Interviewer: The starting design is a 75-residue minibinder against PTS sorbitol transporter subunit IIA.

The target sequence is: MNVNELINEELIFLDFDAKNKLEVLNKLGKLISKAGKLHDEKYGIVDALEGFIKSVQEREKIFATAVGFSFAIPHGKSDYVKQSSIAYARLIEKIEWSEDEKVHHVFMIGVPEEKAGNEHLEILIKLSTAILEDDFRERLEKAKTNMEVMKLIKEYSERERNI

The binder starts as: EEEDEDEEEEEEEIAEEVYKLHVKAMRRITAIIAYDADPDDEDEREAFAKYVMEAFQEQYEELLEEAREKVEERQ

The two are predicted to dock like this:
């Protein structure tokens, strides 16, 4: 897993004033689209973006991806995705994500449908184990720039965690 | 002196709540990964199994210690 190909400063938005879940999914989907991660040439920019966001919404409907500590990890494995990516938003205030879960940290993950191996699971596992670390959550809350967030995520992706 | 006892009790309650939050988060993460792991894909099954073994090792060790304590209390 090459973190430099998954996330960069374009894919990070700090202090997002979001009103609801859909607004967050749309924002993060647009970051992924603008970073060139979707099949724009094959489907057109609008159709690739809408198709990807729809796939994420359909996964969320099965059961929402609020994982605790006010984090959510919405994701989609989709034919609209050209390259795997992670987009991140930190919200100004917590919003409702599911019936009894509020979040203010959201990682959106996109993975190509035909990707060989287990890349989407590797991304989910690495992010999830980082979220479980108090140090990761504290440093993410205190981060002031997209570069700080990117360095933090890169640092944790290179850790060998013995749980 | 009474405040020292109240402070110690409060610290124990906070630590228990933090532990419960971690366990709840681990269970939610595991459910997400289990759902997204394709049971017909060998690599995905192996990745999920590895995650489970690594993620729950500490909790498994805690359960073993609790069981040993209960056995010793019966003696």
């Amino acid at each position: 897993m090459n973190v430099n190909e998954l996330i960069n400063e374009e894919l990070i938005f700090l202090d997002f004033d979001a009103k609801n879940k859909l607004e967050v999914l749309n924002k993060l989907g647009k970051l992924i689209s603008k970073a060139g991660k979707l099949h724009d040439e094959k489907y057109g920019i609008v159709d690739a973006l809408e198709g990807f966001i729809k796939s994420v919404q359909e996964r969320e409907k099965i059961f929402a991806t609020a994982v605790g500590f006010s984090f959510a990890i919405p994701h989609g494995k989709s034919d609209y995705v050209k390259q795997s990516s992670i987009a991140y938003a930190r919200l100004i205030e917590k919003i409702e994500w599911s019936e009894d879960e509020k979040v203010h940290h959201v990682f959106m993950i996109g993975v190509p449908e035909e990707k060989a191996g287990n890349e989407h699971l590797e991304i989910l596992i690495k992010l999830s184990t980082a979220i479980l670390e108090d140090d990761f959550r504290e440093r993410l809350e205190k981060a002031k720039t997209n570069m700080e967030v990117m360095k933090l995520i890169k640092e944790y992706s290179e850790r060998e965690r013995n749980i | 002196e009474e405040e020292d006892e109240d402070e110690e009790e409060e610290e124990e309650e906070i630590a228990e709540e933090v532990y419960k939050l971690h366990v709840k988060a681990m269970r939610r993460i595991t459910a997400i990964i289990a759902y997204d792991a394709d049971p017909d894909d060998e690599d995905e099954r192996e990745a999920f199994a590895k995650y489970v073994m690594e993620a729950f090792q500490e909790q498994y060790e805690e359960l073993l210690e609790e069981a040993r304590e209960k056995v010793e209390e019966r003696q």

How does it sit?

Designer: Mostly on its first helix. Binder Leu21, His22 and Ala25 gather around target Phe69, while Met26, Ile29, Ile32 and Ile33 cover a largely hydrophobic surface including target Phe63, Val67, Ile125 and Leu132. Binder Lys24 and Arg28 form salt bridges with target Glu101, and binder Asp36 pairs with target Arg59. All structures and effects here are computed, and none is confirmed by experiment.

Interviewer: Take that as the reference, meaning the best design so far. Could the binder replacements Leu21→Glu and Gln59→Leu weaken the interaction?

Designer: Yes, they are predicted to weaken it, so the reference stays. Glu21 still lies against target Phe69, and position 59, on the second helix, has no stable contact before or after. A carboxylate may suit an aromatic face less than leucine does, but the contacts don't establish which replacement is responsible.

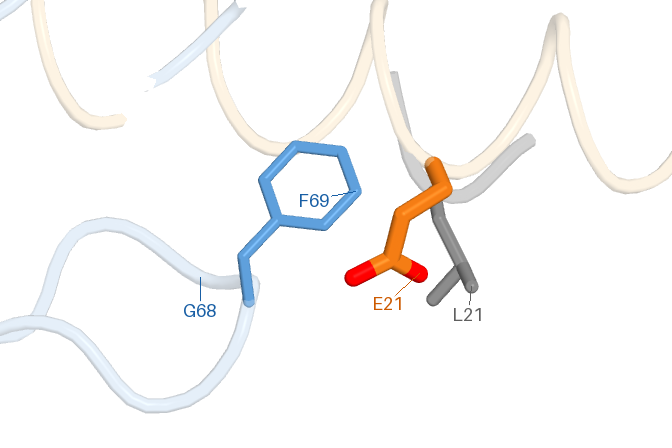
Leu21→Glu beside target Gly68 and Phe69, with the old side chain gray, the new one orange and target residues blue. These views use one predicted model apiece and draw its polar contacts as dashes; only those that persist from model to model count as bonds in the text.

Interviewer: Is the design with Asp38→Gly and Glu44→Asp a poorer binder than the reference?

Designer: No, it is predicted to be far better, and it becomes the reference. Loop position 38 has no lasting contact either way, and the shorter Asp44 gives up target Asn118 and Leu121. The pose shifts: binder Ile33 gains target Leu124, binder Phe48 meets target Leu121, and binder Asp36 settles against target Arg59 while leaving target His120 and Leu124. Binder Tyr51 also leaves target Ile125. A more flexible loop or a shorter side chain could permit this reseating, but neither replacement can be credited alone.

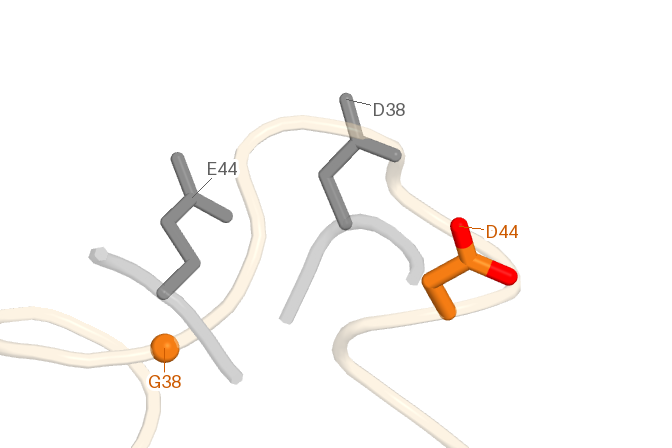
Glu44→Asp and Asp38→Gly, with the old binder laid onto the new pose.

Interviewer: How would you describe the impact of Ile29→Met?

Designer: Negligible in the prediction, so isoleucine stays. Methionine keeps target Val67, Ser128 and Leu132 and extends to Ile131. Isoleucine apparently covers this hydrophobic patch well enough already.

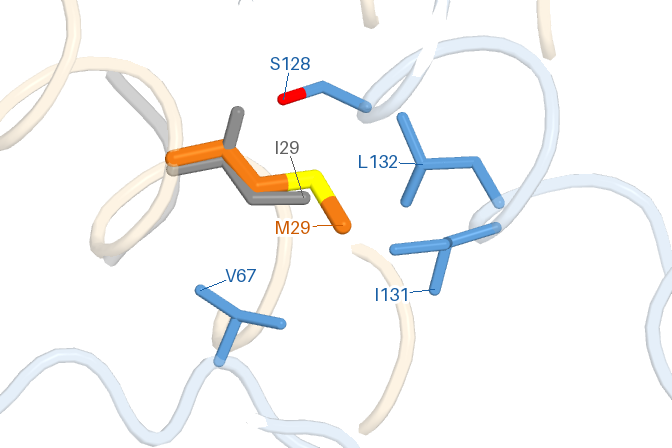
Ile29→Met among target Val67, Ser128, Ile131 and Leu132.

Interviewer: Is Leu21→His with Ala37→Glu a neutral change?

Designer: Yes, it is modelled as neutral and isn't kept. His21 still rests on target Phe69. Glu37 retains target Leu121 and adds a salt bridge to target Lys77 and a hydrogen bond to His120, while binder Ala31 loses target Phe63. The new polar bonds may only repay the cost of taking glutamate out of water.

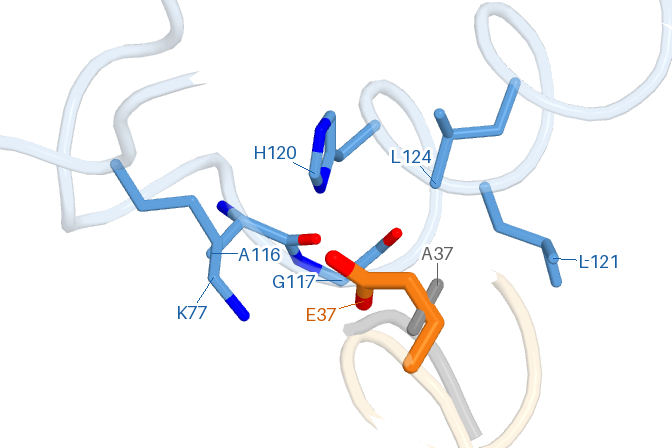
Ala37→Glu near target Lys77, His120 and Leu121.

Interviewer: Suppose Ile32→Phe and Tyr35→Leu go in. What happens to binding?

Designer: Predicted binding decreases, so both are dropped. Phe32 keeps target Phe63, Thr65 and Ile73 and spreads onto Ala64, Ala66 and Val67. Leu35, however, loses target Phe63 and only grazes Arg59 and Ile62, which tyrosine covers. Crowding at 32 or the missing ring at 35 could explain it.

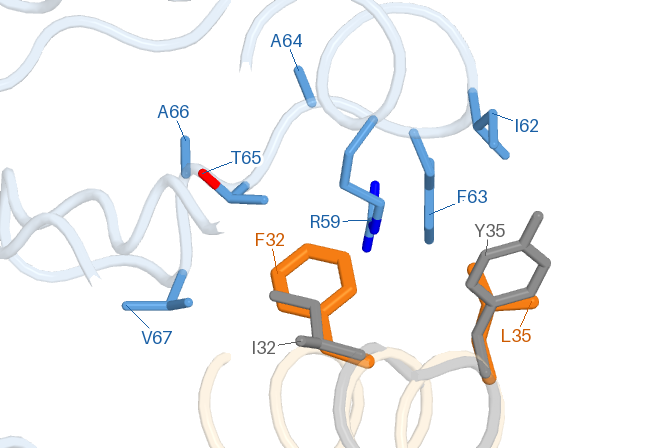
Ile32→Phe and Tyr35→Leu with target Arg59 and the stretch from Ile62 to Val67.

Interviewer: Could Met26→Phe weaken the interaction?

Designer: Yes, it is expected to weaken it greatly, and methionine stays. Methionine nestles against target Leu132, whereas phenylalanine hardly reaches it. The second helix also trades contact with target Ile163 for Thr129. A rigid ring probably cannot fit where the flexible chain does.

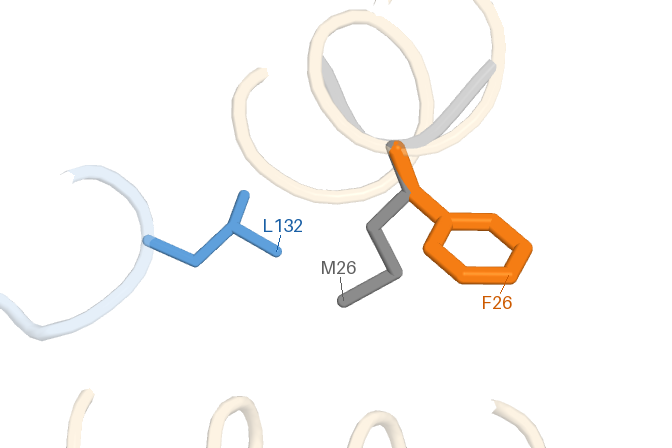
Met26→Phe beside target Leu132.

Interviewer: Is the Ile33→Phe design a poorer binder than the reference?

Designer: Yes, far poorer by prediction, so it is set aside. Isoleucine touches target Leu124 and Ile125, and phenylalanine adds Leu121 and Ser128. Touching more need not mean fitting better: the ring may be too bulky against this target helix.

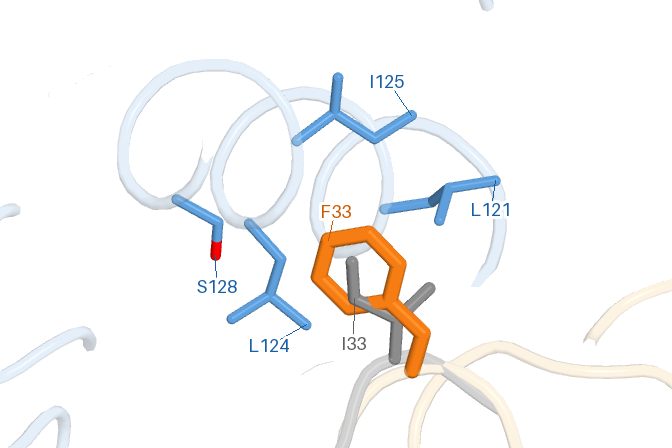
Ile33→Phe against target Leu121, Leu124, Ile125 and Ser128.

Interviewer: What is the impact of Arg28→Leu with Ala37→Trp?

Designer: Strongly negative, as computed, and neither is kept. Leu28 holds target Val67 but cannot form arginine's salt bridge with Glu101. Trp37 reaches beyond target Leu121 to His75 and Leu124, while binder Ile33 loses target Leu124 and Ile125. The lost charge and a wedging tryptophan are both plausible causes.

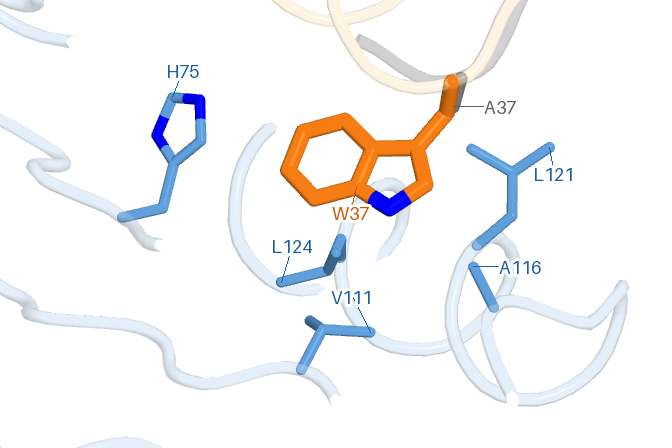
Ala37→Trp near target His75, Leu121 and Leu124.

Interviewer: Is Arg28→Tyr neutral as far as binding goes?

Designer: No, it is predicted to be detrimental, so arginine stays. Tyrosine keeps target Val67, adds Gly68 and hydrogen-bonds to Glu101. That seems a poor substitute for a charge pair, even though binder Lys24 picks up a salt bridge to the same glutamate.

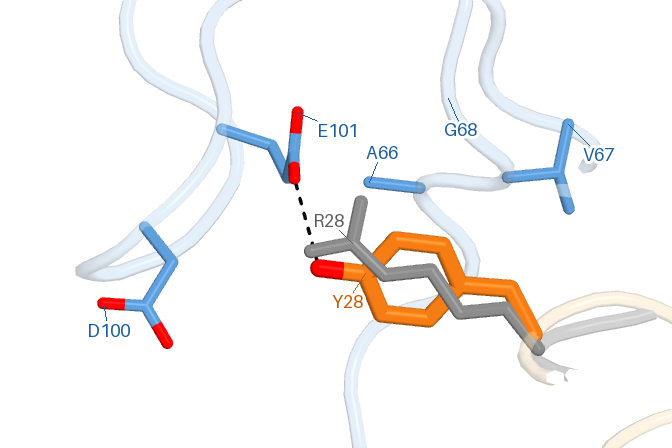
Arg28→Tyr with target Val67, Gly68 and Glu101.

Interviewer: What happens with Asp36→Lys and Phe56→Gly?

Designer: Computed binding falls sharply, and the reference stands. The binder has no reliable placement, so its new contacts can't be read. In the reference, Asp36 pairs with target Arg59 and hydrogen-bonds to target His75, while Phe56 leans on target Leu132 and Ile163. Lysine could repel the arginine, and glycine removes a hydrophobic side chain and may loosen the helix.

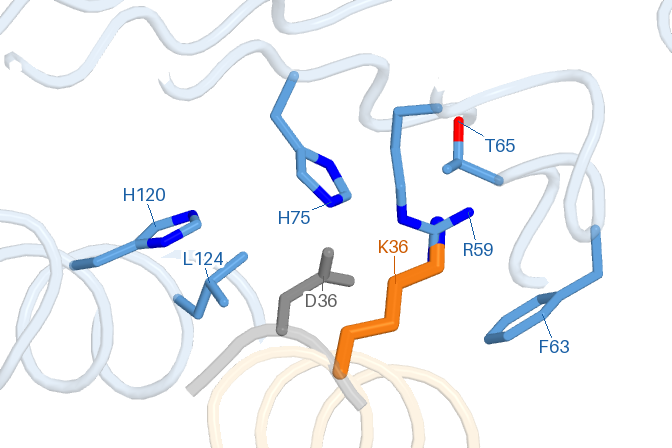
Asp36→Lys, laid onto the earlier design's pose, near target Arg59, His75 and His120.

Interviewer: Could Leu63→Asn weaken the interaction?

Designer: Unlikely; it is predicted to strengthen it, and this becomes the reference. Binder Leu63 has no consistent partner, whereas asparagine hydrogen-bonds to target Glu133. Binder Tyr51 and Val52 also gain target Ile163. An amide suits an acidic neighbour and may help seat the second helix.

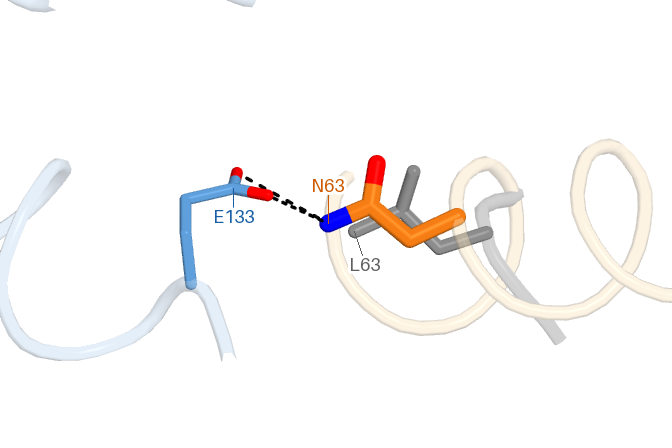
Leu63→Asn beside target Glu133.

Interviewer: Is the design with Lys24→Arg and Ala31→Arg a poorer binder?

Designer: No, it is modelled as equivalent, and isn't carried forward. Arg24 preserves the salt bridge to target Glu101, and Arg31 touches target Phe63 as alanine does. The longer side chains seem to do the same jobs.

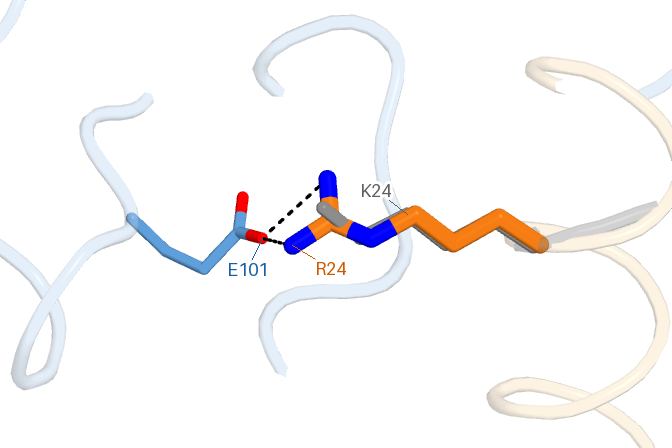
Lys24→Arg beside target Glu101.

Interviewer: How would you describe the impact of Ala25→Ser with Arg28→Lys?

Designer: The expected effect is negligible, so the reference holds. Ser25 stays on target Phe69 and adds a hydrogen bond to the backbone of target Val67. Lys28 keeps Val67 and the salt bridge to target Glu101, though with less packing there. Both roughly conserve size or charge, which may be why they are tolerated.

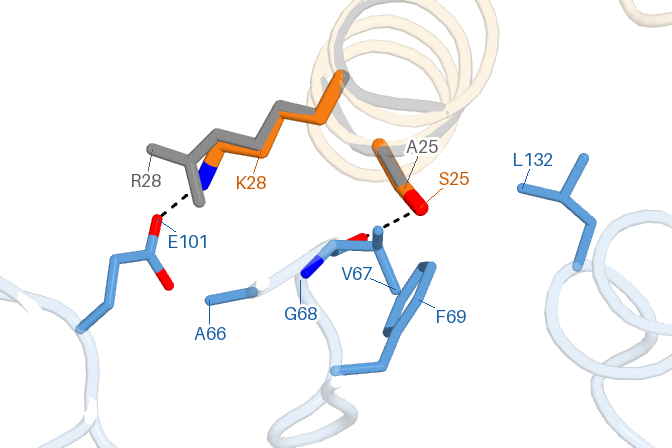
Arg28→Lys and Ala25→Ser with target Val67, Phe69 and Glu101.

Interviewer: Is Gln59→Leu neutral on its own?

Designer: Yes, neutral in the prediction, and glutamine stays. In this reference, Gln59 lies against target Arg161 and hydrogen-bonds to the backbone of Asn162. Leucine keeps only the packing, and other second-helix contacts with target Asn162 and Ile163 go too. That suggests these particular contacts contribute little.

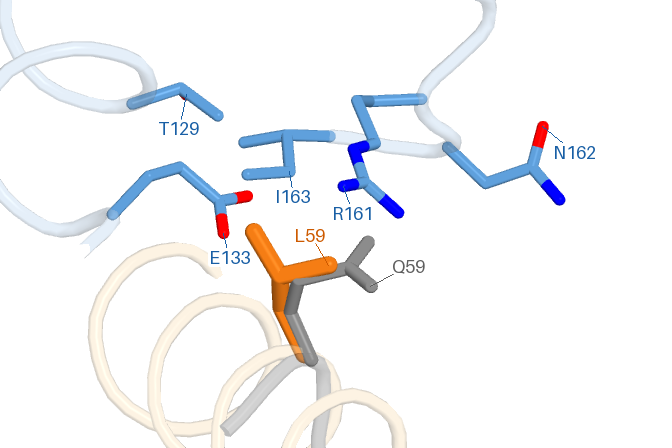
Gln59→Leu near target Arg161, Asn162 and Ile163.

Interviewer: Suppose Leu21→Glu comes with Ala25→Ser. What happens?

Designer: Predicted binding stays put, as does the reference. Both positions still touch target Phe69, and serine again bonds to the backbone of target Val67. So Glu21 and Leu59 are each tolerated in this reference, although together they set back the starting design. The combination or the different pose may matter; the contacts don't settle it.

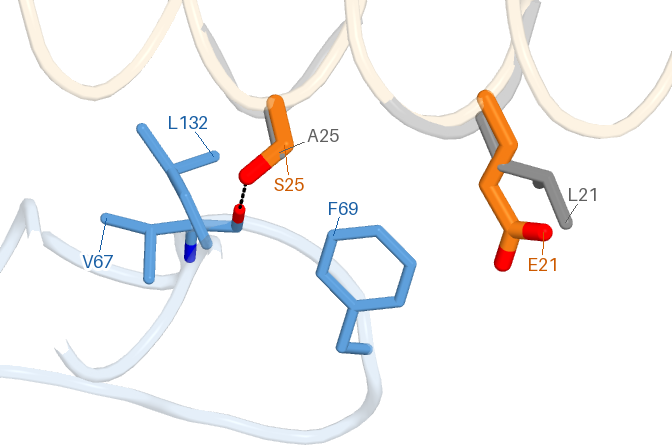
Ala25→Ser and Leu21→Glu with target Val67, Phe69 and Leu132.

Interviewer: Could Arg28→Lys alone weaken the interaction?

Designer: Unlikely; it is expected to stay similar, and arginine remains. Lysine keeps target Val67 and the salt bridge with Glu101. Set beside leucine and tyrosine, this suggests that positive charge matters more here than exact shape.

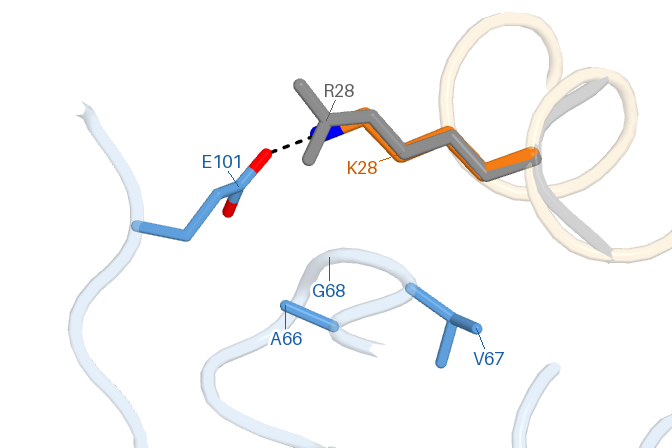
Arg28→Lys with target Val67, Gly68 and Glu101.

Interviewer: Is the design with Ile29→Val and Glu58→Ser a poorer binder?

Designer: No, it is computed to be equivalent, and neither is adopted. Val29 keeps target Val67 and Ser128 but loses Leu132. Ser58 hydrogen-bonds to target Asn162, which glutamate only brushes. The effects may both be small, or may cancel.

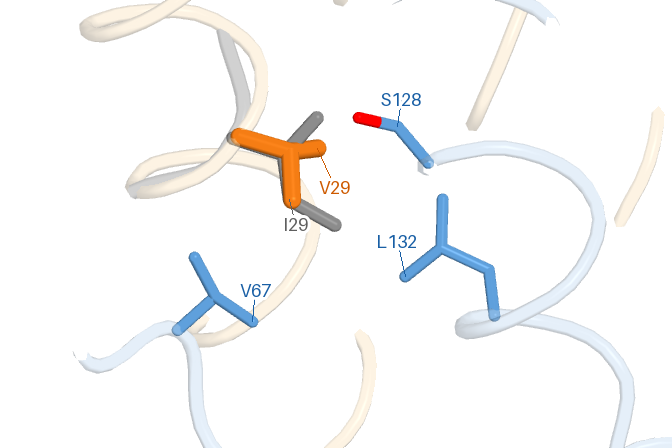
Ile29→Val with target Val67, Ser128 and Leu132.

Interviewer: What is the impact of His22→Leu with Ile33→Trp?

Designer: Strongly negative by prediction, so both are dropped. No trustworthy pose emerges. In the reference, His22 touches target Phe69 and hydrogen-bonds to Asp134, a bond leucine's side chain cannot make. Tryptophan may overfill binder Ile33's place against target Leu124 and Ile125, as phenylalanine seems to, but the causes aren't separated.

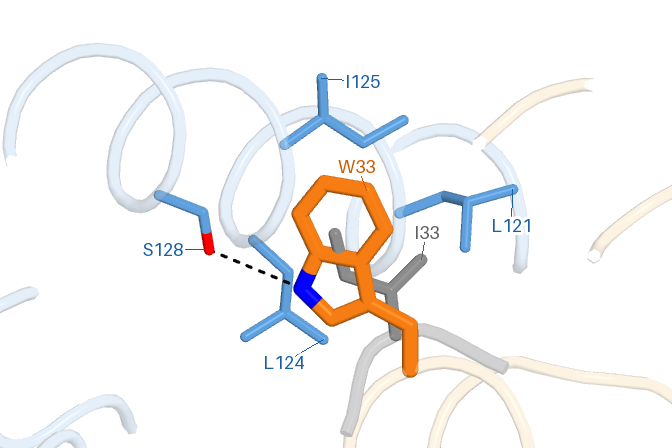
Ile33→Trp with target Leu121, Leu124, Ile125 and Ser128.

Interviewer: Which design comes out best overall?

Designer: The one carrying Asp38→Gly, Glu44→Asp and Leu63→Asn. It is predicted to bind far better than the start, with a confidently modelled interface.

Its sequence is: EEEDEDEEEEEEEIAEEVYKLHVKAMRRITAIIAYDAGPDDEDDREAFAKYVMEAFQEQYEENLEEAREKVEERQ

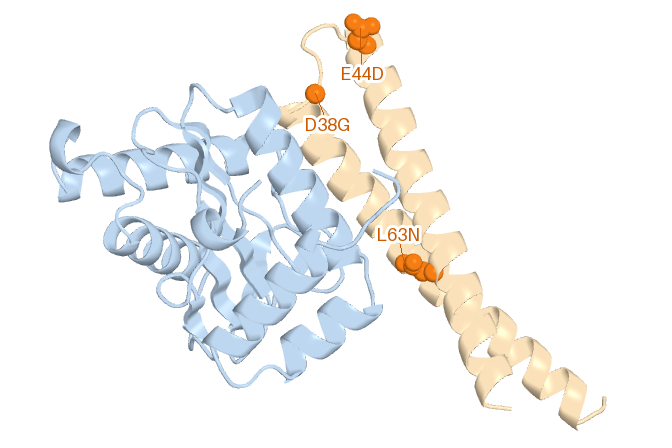
The whole final complex, with the target pale blue, the binder pale orange and side chains that differ from the start as orange spheres.

Interviewer: So what does this target want from a binder?

Designer: The predictions favor a first helix with moderately sized aliphatic side chains, Met26, Ile29 and Ile33, against target Val67, Leu124, Ile125 and Leu132. Position 29 allows some variation in size. Binder Ile32 and Tyr35 are best kept together around target Phe63.

Around that core, they favor a positive charge at binder 28 for target Glu101, and asparagine at binder 63 for target Glu133. The best design also keeps Asp36 facing target Arg59 and His75, His22 facing target Asp134, and Phe56 on target Leu132, though none of these is varied alone. Binder Gly38 and Asp44 are favored as a pair, apparently through how the binder sits.

They disfavor phenylalanine at 26 or 33 and loss of the charge at 28. Tryptophan at 33 or 37, leucine at 22, lysine at 36 and glycine at 56 are suspect, on the evidence of paired replacements only. Extra contacts often bring no predicted gain, so fit and charge matching come before added bulk.